The starting design is a 126-residue nanobody set against a putative pterin-4-alpha-carbinolamine dehydratase from Frankiaceae. Every structure and binding effect described here is computed, not measured.

Target sequence: MPTRLDNSAVSTSLEALPGWIGDADRLRLEILVDGDESTAIVDEVMRAADAMDHHPVVEHGPGTTVFTVWTHSAGGVTELDLELARRISAILRSSGVTF

Starting design: QVQLVESGGGLVQAGGSLRLSCAASGRISSKLNMGWYRQAPGKQRELVAAITSNGNTFYGDFVKGRFTISRGNAKNTVYLQMNSLSVEDTAVYYCAAFKVIVIVNGIPVENNVLYWGQGTQVTVSS

Co-folded model of the target and the binder:
């Protein structure tokens, strides 16, 4: 059963997640990518999410793609969300992103 | 190997305009995003403008409204129209190509750039 983290634990964990922002309610990462490249990144992220049985909300704006993660059953951020954020960052690094 | 070649820099009076151009000298994927960065003496390099492969645009807060980024039909050329220039715009302007850029608190970070141009000097005199 995932346990909701408090703001202090999330803030500390975010020090190891460059680019991610958030608090105990949710984590968010915004990237400047759209079109086929956004689709390719999102497809890979969803495969990692399937492996965890834990998925981000994905939103698209003008030229941007946003990942938002939290655990609905816990009402906020859990260790599952931190792990998913780490996997999303790893996917971006393999696509040539340096944090 | 891809080289980005900037042109159009120079000396201009305050209130004036310049148009920068950047062309890839080799084959570059039409799916890459392109943009302009600048670096003034003693300052960190900062994003001026970016344009995605689909034509969506993004501007640094300091240049919104005065500058316009556009992309040529073949998508291997990018332009920066700079209007209402001031002394604070004096810098070396670099063309950049990138696959993905991370945005932190509304600010894109430069560490995602795959290719840099050599830079073109823009000098705005009072």
């Amino acid at each position: 059963m995932p346990t909701r983290l408090d703001n202090s634990a999330v803030s500390t964990s975010l020090e190891a997640l460059p680019g991610w922002i958030g608090d105990a309610d949710r984590l968010r990462l915004e990237i400047l990518v759209d079109g086929d490249e956004s689709t390719a990144i999102v497809d890979e992220v969803m495969r990692a999410a399937d492996a965890m049985d834990h998925h981000p909300v994905v939103e698209h704006g003008p030229g941007t793609t946003v990942f938002t993660v939290w655990t609905h059953s816990a009402g906020g951020v859990t260790e599952l969300d931190l792990e998913l954020a780490r996997r999303i960052s790893a996917i971006l690094r393999s696509s040539g992103v340096t944090f | 190997q891809v080289q980005l070649v900037e042109s159009g820099g120079g000396l201009v009076q305050a209130g004036g305009s310049l148009r920068l151009s950047c062309a890839a000298s080799g084959r570059i994927s039409s799916k890459l995003n392109m943009g302009w960065y600048r670096q003034a003496p003693g300052k960190q390099r900062e994003l001026v403008a970016a344009i995605t492969s689909n034509g969506n645009t993004f501007y640094g807060d300091f240049v919104k409204g005065r500058f316009t980024i556009s992309r040529g039909n073949a998508k291997n050329t990018v332009y920066l129209q700079m209007n209402s220039l001031s002394v604070e715009d004096t810098a070396v302007y670099y063309c950049a190509a990138f696959k993905v850029i991370v945005i932190v608190n509304g600010i894109p970070v430069e560490n995602n750039v795959l290719y840099w141009g050599q830079g073109t000097q823009v000098t705005v005199s009072s």

Numbering runs sequentially along each chain, without an antibody scheme, and residues belong to the binder unless assigned to the target.

The CDR3 loop lies along a target strand, where Ile101 and Ile103 form backbone-to-backbone hydrogen bonds with target Leu32 and Glu30, respectively. Phe98 rests on target Leu32, Val100 on target Ile31, Val33 and Val97, and Val102 on target Phe99. In CDR2, Thr52, Asn54 and Asn56 gather around the target's loop residue Asp34, while Lys31 of CDR1 forms a salt bridge with target Asp36. This design is the first reference, and each mutant is built on the reference of the moment.

## Mutant 1

Against the reference, Ile103Gly/Asn112Ser is predicted to bind worse. Ile103 normally covers target Glu30 and Leu32, and Asn112 hydrogen-bonds to the backbone of target Thr98. The mutant cannot be placed reliably, but glycine plausibly loses packing and loosens the paired strand, while serine may fall short of its partner.

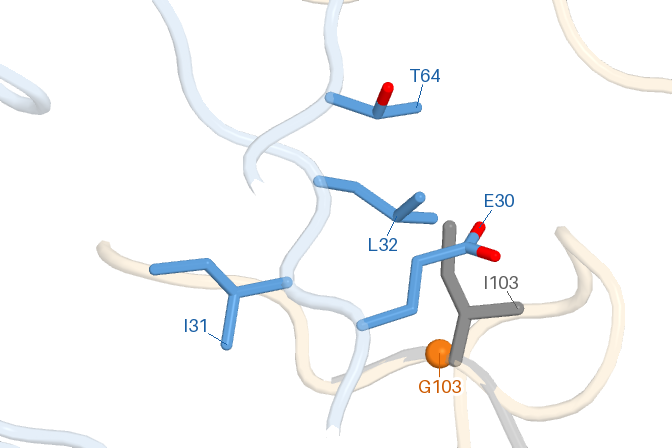
Ile103Gly beside target Glu30 and Leu32, with the old side chain gray, the new residue orange and the target's residues blue. In every panel, a dashed line is a polar contact in that particular model; some don't hold up in repeat predictions, and the text doesn't count them.

## Mutant 2

With Val102Asn/Asn111Thr, the binder is expected to be far looser than the reference. Both original residues lean on target Phe99, and Asn111 also hydrogen-bonds to the backbone of target Thr98. The new contacts are uncertain, though a polar amide at 102 probably suits the aromatic surface poorly.

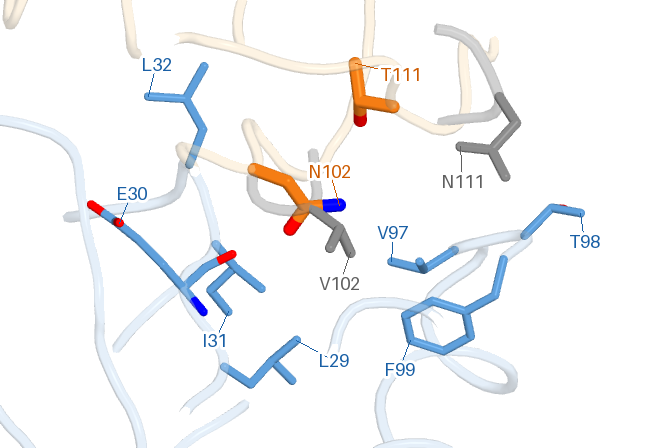
Val102Asn/Asn111Thr laid onto the reference pose, near target Thr98 and Phe99.

## Mutant 3

The takeaway for Ile101Val/Val102Ile/Ile103Val is that predicted binding deteriorates. No dependable structure emerges. Valine shortens the side chains at 101 and 103 that cover target Leu32, while isoleucine adds bulk beside target Phe99. Fit apparently matters even among similar hydrophobic residues, although no single substitution can be blamed.

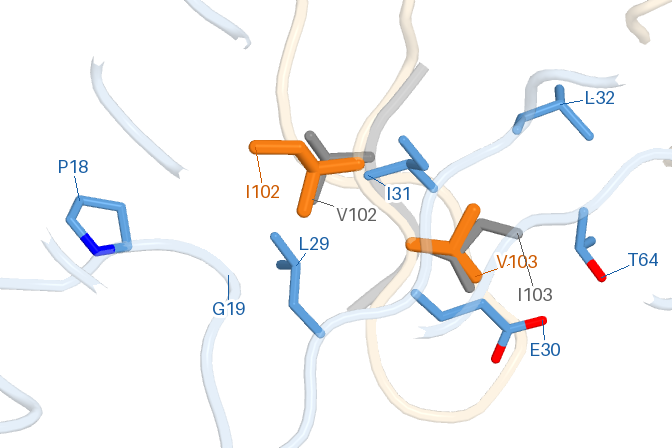
Val102Ile and Ile103Val along target Leu29 to Leu32.

## Mutant 4

Once Ser53Asn/Asn54Ser/Phe58Tyr is introduced, the modelled interaction strengthens greatly, and this mutant becomes the reference. Where Ser53 only grazes target Asp34, Asn53 packs against it and makes a backbone hydrogen bond. Ser54 replaces simple packing on that aspartate with backbone and side-chain hydrogen bonds. Tyr58 settles on target Leu32 and Thr64, whereas phenylalanine scarcely reaches the leucine.

Surrounding a carboxylate with hydrogen-bond donors is a plausible source of the gain, but the substitutions are not tested separately. Elsewhere, Asn105 gains contact with target Ile21, and Lys31 loses its salt bridge.

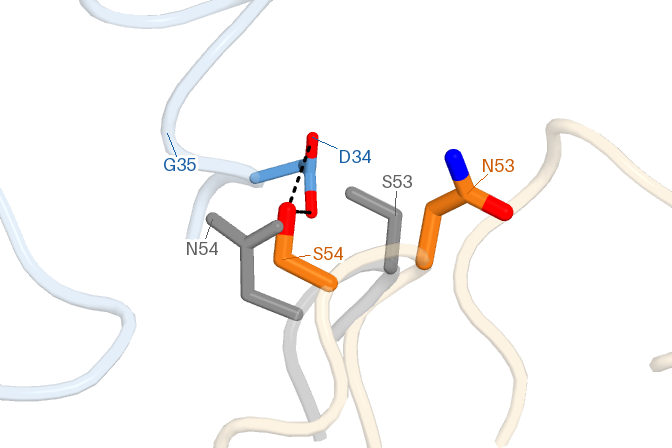
Ser53Asn and Asn54Ser beside target Asp34 and Gly35.

## Mutant 5

If the binder takes on Asn56Gly/Pro108Ala, its engagement is predicted to be enhanced, so both substitutions join the reference. Asn56 rests on target Pro62, whereas Gly56 merely brushes target Gly63. Position 108 has no lasting contact either way. Val104 gains packing on target Gly19, while Lys99 loses polar links to target Glu37 and Ser95. These contacts do not explain the gain; greater backbone freedom might.

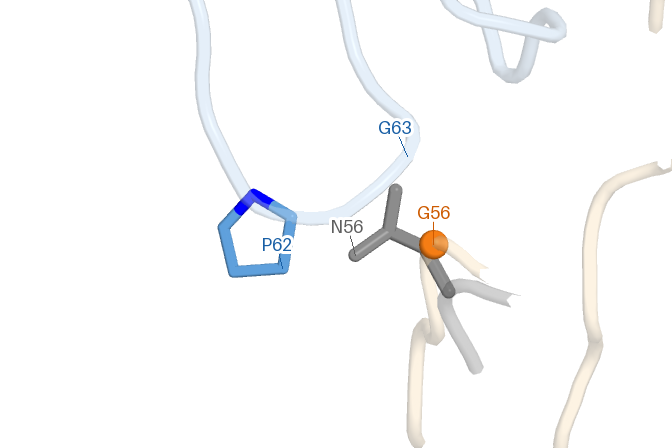
Asn56Gly near target Pro62 and Gly63.

## Mutant 6

Following Thr57Gln/Val102Thr/Val104Asn, the target is predicted to be bound far worse than by the reference. Position 57 stays peripheral. Thr102 keeps target Phe99 and adds target Leu29, and position 104 shifts from target Gly19 to Ile21. Putting polar groups against these greasy side chains probably carries a cost, and Asn53 and Ser54 also lose their backbone hydrogen bonds to target Asp34.

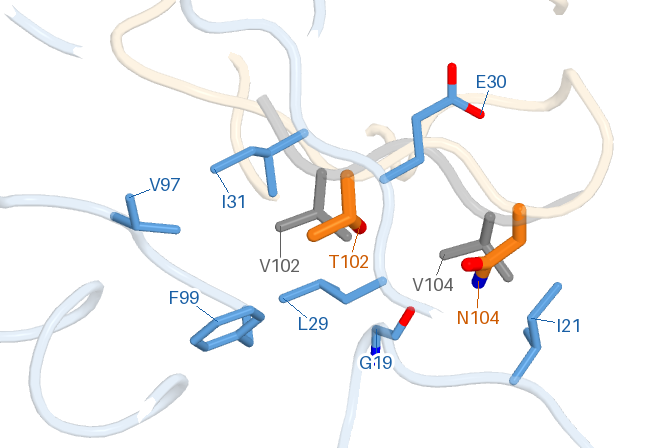
Val102Thr and Val104Asn among target Gly19, Ile21, Leu29 and Phe99.

## Mutant 7

Compared with the reference, Asn53Asp/Phe98Lys is computed to be far worse. Neither new residue holds on to the target: position 53 gives up its backbone hydrogen bond to target Asp34, as does Ser54, and position 98 leaves target Leu32. Repulsion between the aspartates is likely, and charged lysine is a poor stand-in for a ring lying on leucine.

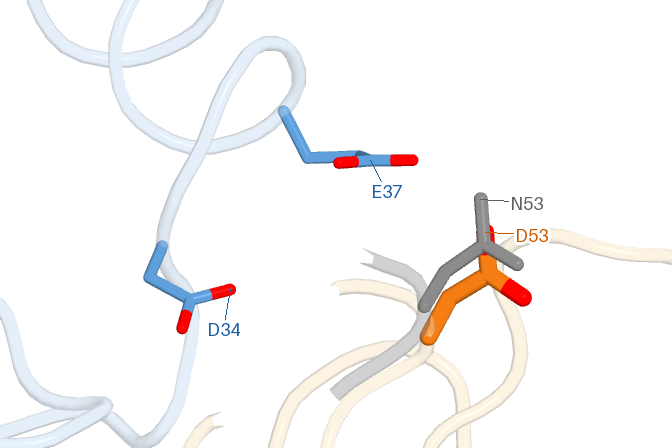
Asn53Asp with target Asp34 and Glu37.

## Mutant 8

Tyr58Phe/Phe98Val/Ile101Met is expected to give a much looser binder than the reference. Without its hydroxyl, the ring at 58 keeps target Leu32 but loses target Thr64. Val98 no longer reaches that leucine, although Met101 packs against it and preserves the backbone pairing. Thinner coverage of the target's strands may account for the loss.

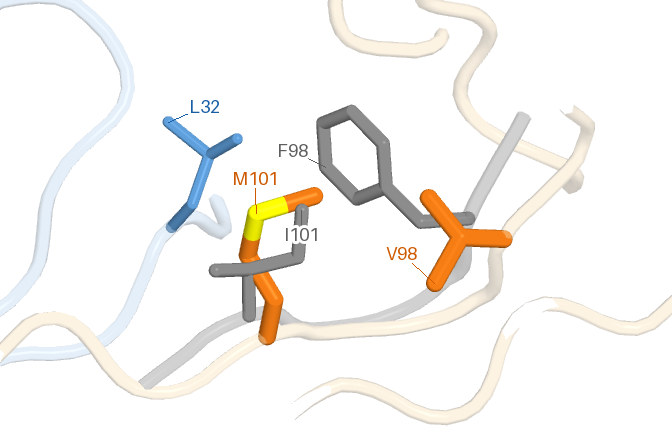
Phe98Val and Ile101Met around target Leu32.

## Mutant 9

For Asn53Gln/Gly56Ala/Val102Met, the upshot is that modelled binding declines. Met102 extends beyond target Phe99 to target Gly19, Leu29 and Val97, and Ala56 remains marginal. However, Gln53 only skims target Glu37, and the backbone hydrogen bonds from 53 and 54 to target Asp34 disappear. Wider hydrophobic contact seemingly fails to repay the disturbance in CDR2.

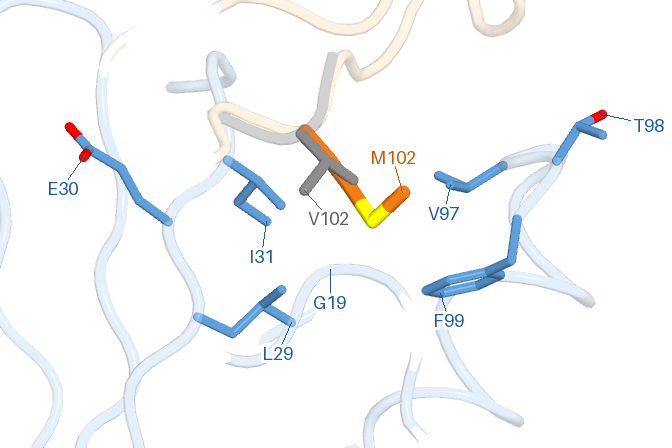
Val102Met among target Gly19, Leu29, Val97 and Phe99.

## Mutant 10

With Thr52His/Val100Tyr in place, the predicted interaction weakens sharply. In the reference, Thr52 hydrogen-bonds to target Asp34, and Val100 nestles among target Ile31, Val33 and Val97. Bulky rings could crowd either site, but the mutant's position is too uncertain to confirm this.

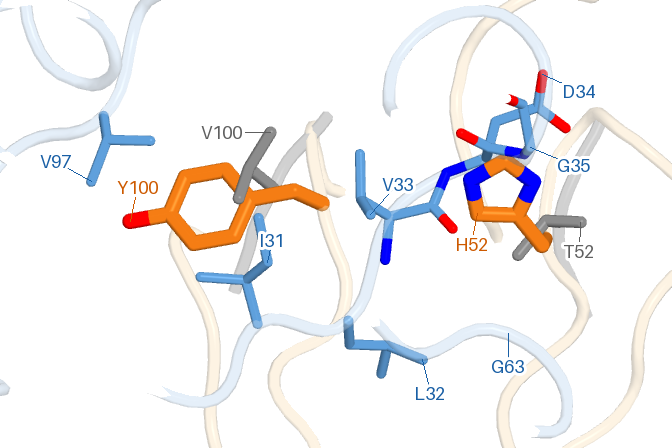
Thr52His/Val100Tyr laid onto the reference pose, near target Ile31, Val33, Asp34 and Val97.

## Mutant 11

If the binder carries Asn33Ser/Thr52Met/Ile101Asp, its engagement is expected to be severely impaired. Asn33 has little contact to lose, and no trustworthy arrangement shows what replaces it. Methionine lacks the hydroxyl that Thr52 offers target Asp34, and aspartate at 101, a poor strand former, would put a charge beside target Leu32. Either could be costly.

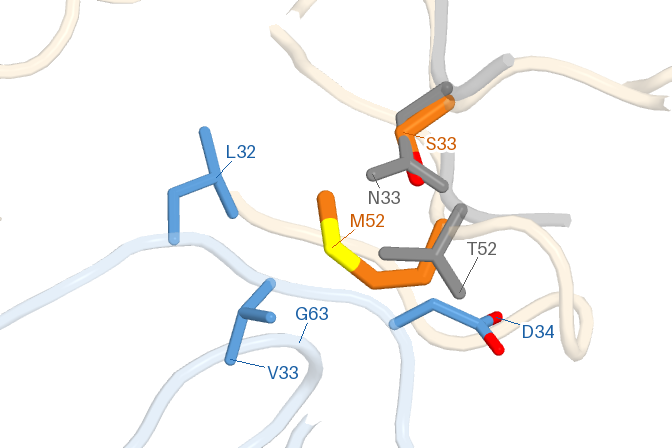
Asn33Ser and Thr52Met laid onto the reference pose, by target Val33 and Asp34.

## Mutant 12

After Tyr58His/Ile101Asn/Asn112Phe, the target is predicted to be held far more weakly than by the reference. With no reliable complex, we can only infer why. Histidine may cover target Leu32 and Thr64 less well, asparagine may destabilize the strand pairing at 101, and phenylalanine cannot reproduce the side-chain hydrogen bond from Asn112 to target Thr98.

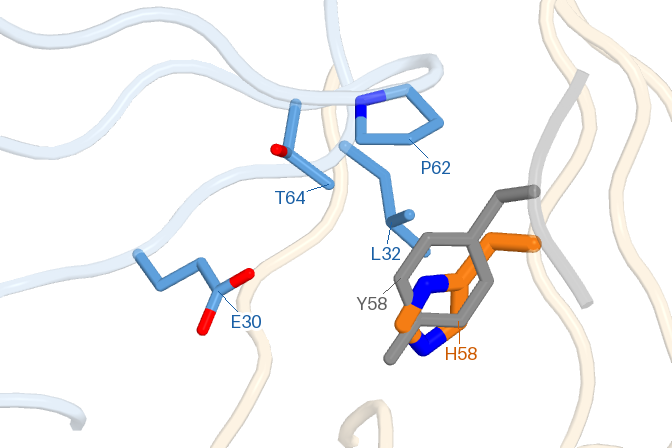
Tyr58His near target Leu32 and Thr64.

## Mutant 13

Set against the reference, Lys99Trp/Val100Ile/Val102His comes out far worse in the prediction. Lys99 hardly meets the target, but the valines occupy its hydrophobic patch of Ile31, Val33, Val97 and Phe99. All the replacements are larger, and histidine is also polar, so a poor fit is plausible, though the binding geometry is unresolved.

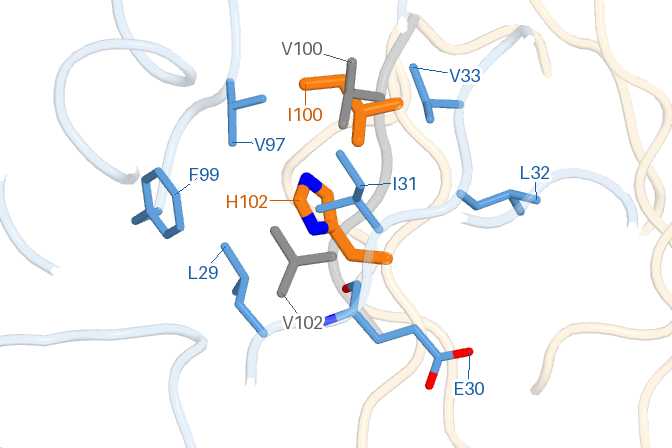
Val100Ile and Val102His laid onto the reference pose, against target Ile31, Val33, Val97 and Phe99.

## Mutant 14

Asn53His/Tyr58Arg is predicted to leave the binder looser than the reference. The contacts look attractive: Arg58 retains packing on target Leu32 and Thr64 and adds a salt bridge to target Glu30, while His53 trades the backbone hydrogen bond to target Asp34 for a side-chain bond and packing. They do not readily explain the loss, although stripping water from charged groups can cancel a salt bridge's benefit.

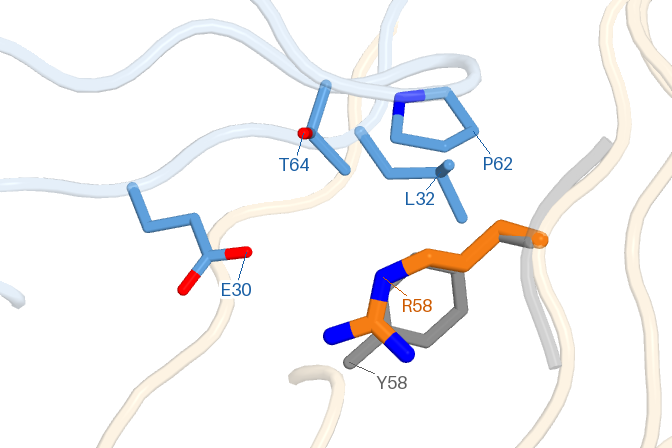
Tyr58Arg with target Glu30, Leu32 and Thr64.

## Mutant 15

The result for Leu32Asn/Asn53Ser is that computed binding falls steeply. The binder's own position 32 makes no persistent target contact before or after, and Ser53 still hydrogen-bonds to target Asp34, now through its side chain. So small a change hardly explains the drop; losing the leucine might unsettle the binder's loops.

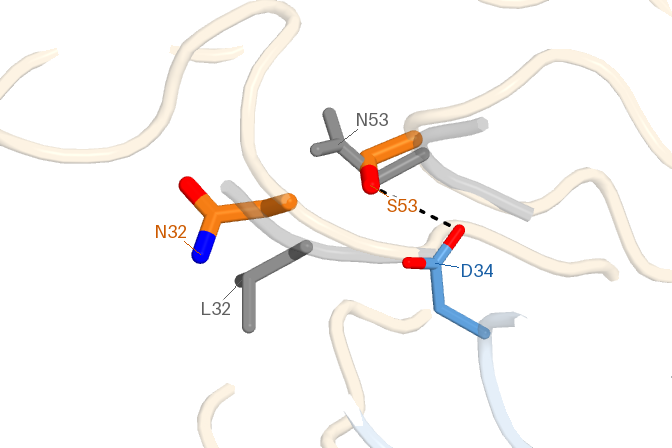
Leu32Asn/Asn53Ser with target Asp34.

## Mutant 16

Once Val102Ile/Val109Ser is made, the predicted interaction strengthens, and both substitutions are kept. Ile102 retains target Phe99 and also reaches target Val97, plausibly filling spare hydrophobic space. Position 109 has no stable target contact in either form, but an indirect contribution remains possible. Ile102 also appears in mutant 3, suggesting that the accompanying valines or the earlier background cause that loss.

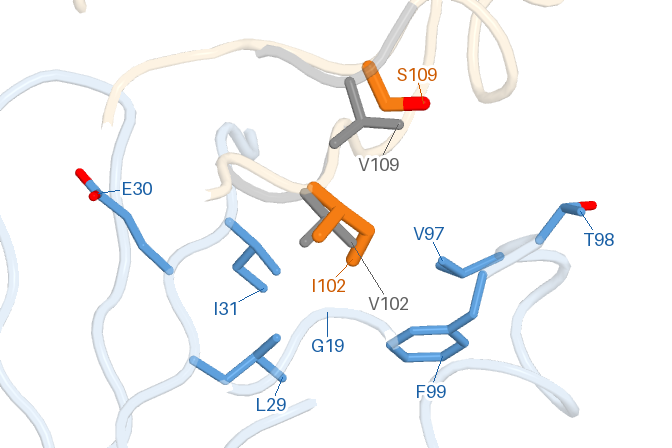
Val102Ile/Val109Ser with target Leu29, Val97 and Phe99.

## What the target favors

Mutant 16 is the best design overall, with a confidently modelled interface and far better predicted binding than the start. It carries Ser53Asn/Asn54Ser/Asn56Gly/Phe58Tyr/Val102Ile/Pro108Ala/Val109Ser.

Final design: QVQLVESGGGLVQAGGSLRLSCAASGRISSKLNMGWYRQAPGKQRELVAAITNSGGTYYGDFVKGRFTISRGNAKNTVYLQMNSLSVEDTAVYYCAAFKVIIIVNGIASENNVLYWGQGTQVTVSS

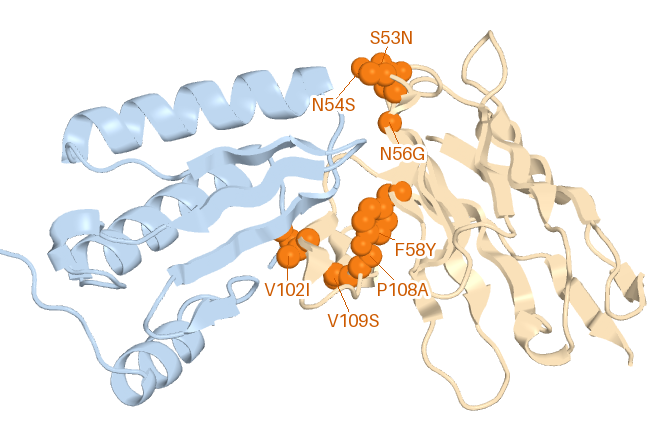
The whole final complex, with the target pale blue, the binder pale orange and side chains that differ from the start as orange spheres.

The predictions favor a hydrophobic CDR3 strand paired with target Glu30 and Leu32 through Ile101 and Ile103. Compact, branched Val100 and Ile102 suit the patch around target Val97, aromatic Tyr58 and Phe98 cover target Leu32, and Asn112 supplies an amide for the backbone of target Thr98. Around target Asp34, the preference is for small, neutral hydrogen-bonding residues: Thr52, Asn53 and Ser54.

Because every mutant combines substitutions, the lessons for single positions remain inferences. Still, the predictions argue against polar residues at 101 and 102, trimming Phe98 or Ile103, bulk at 52 or 100, and negative charge near target Asp34. They favor added packing that leaves the strand pairing and the CDR2 backbone hydrogen bonds intact.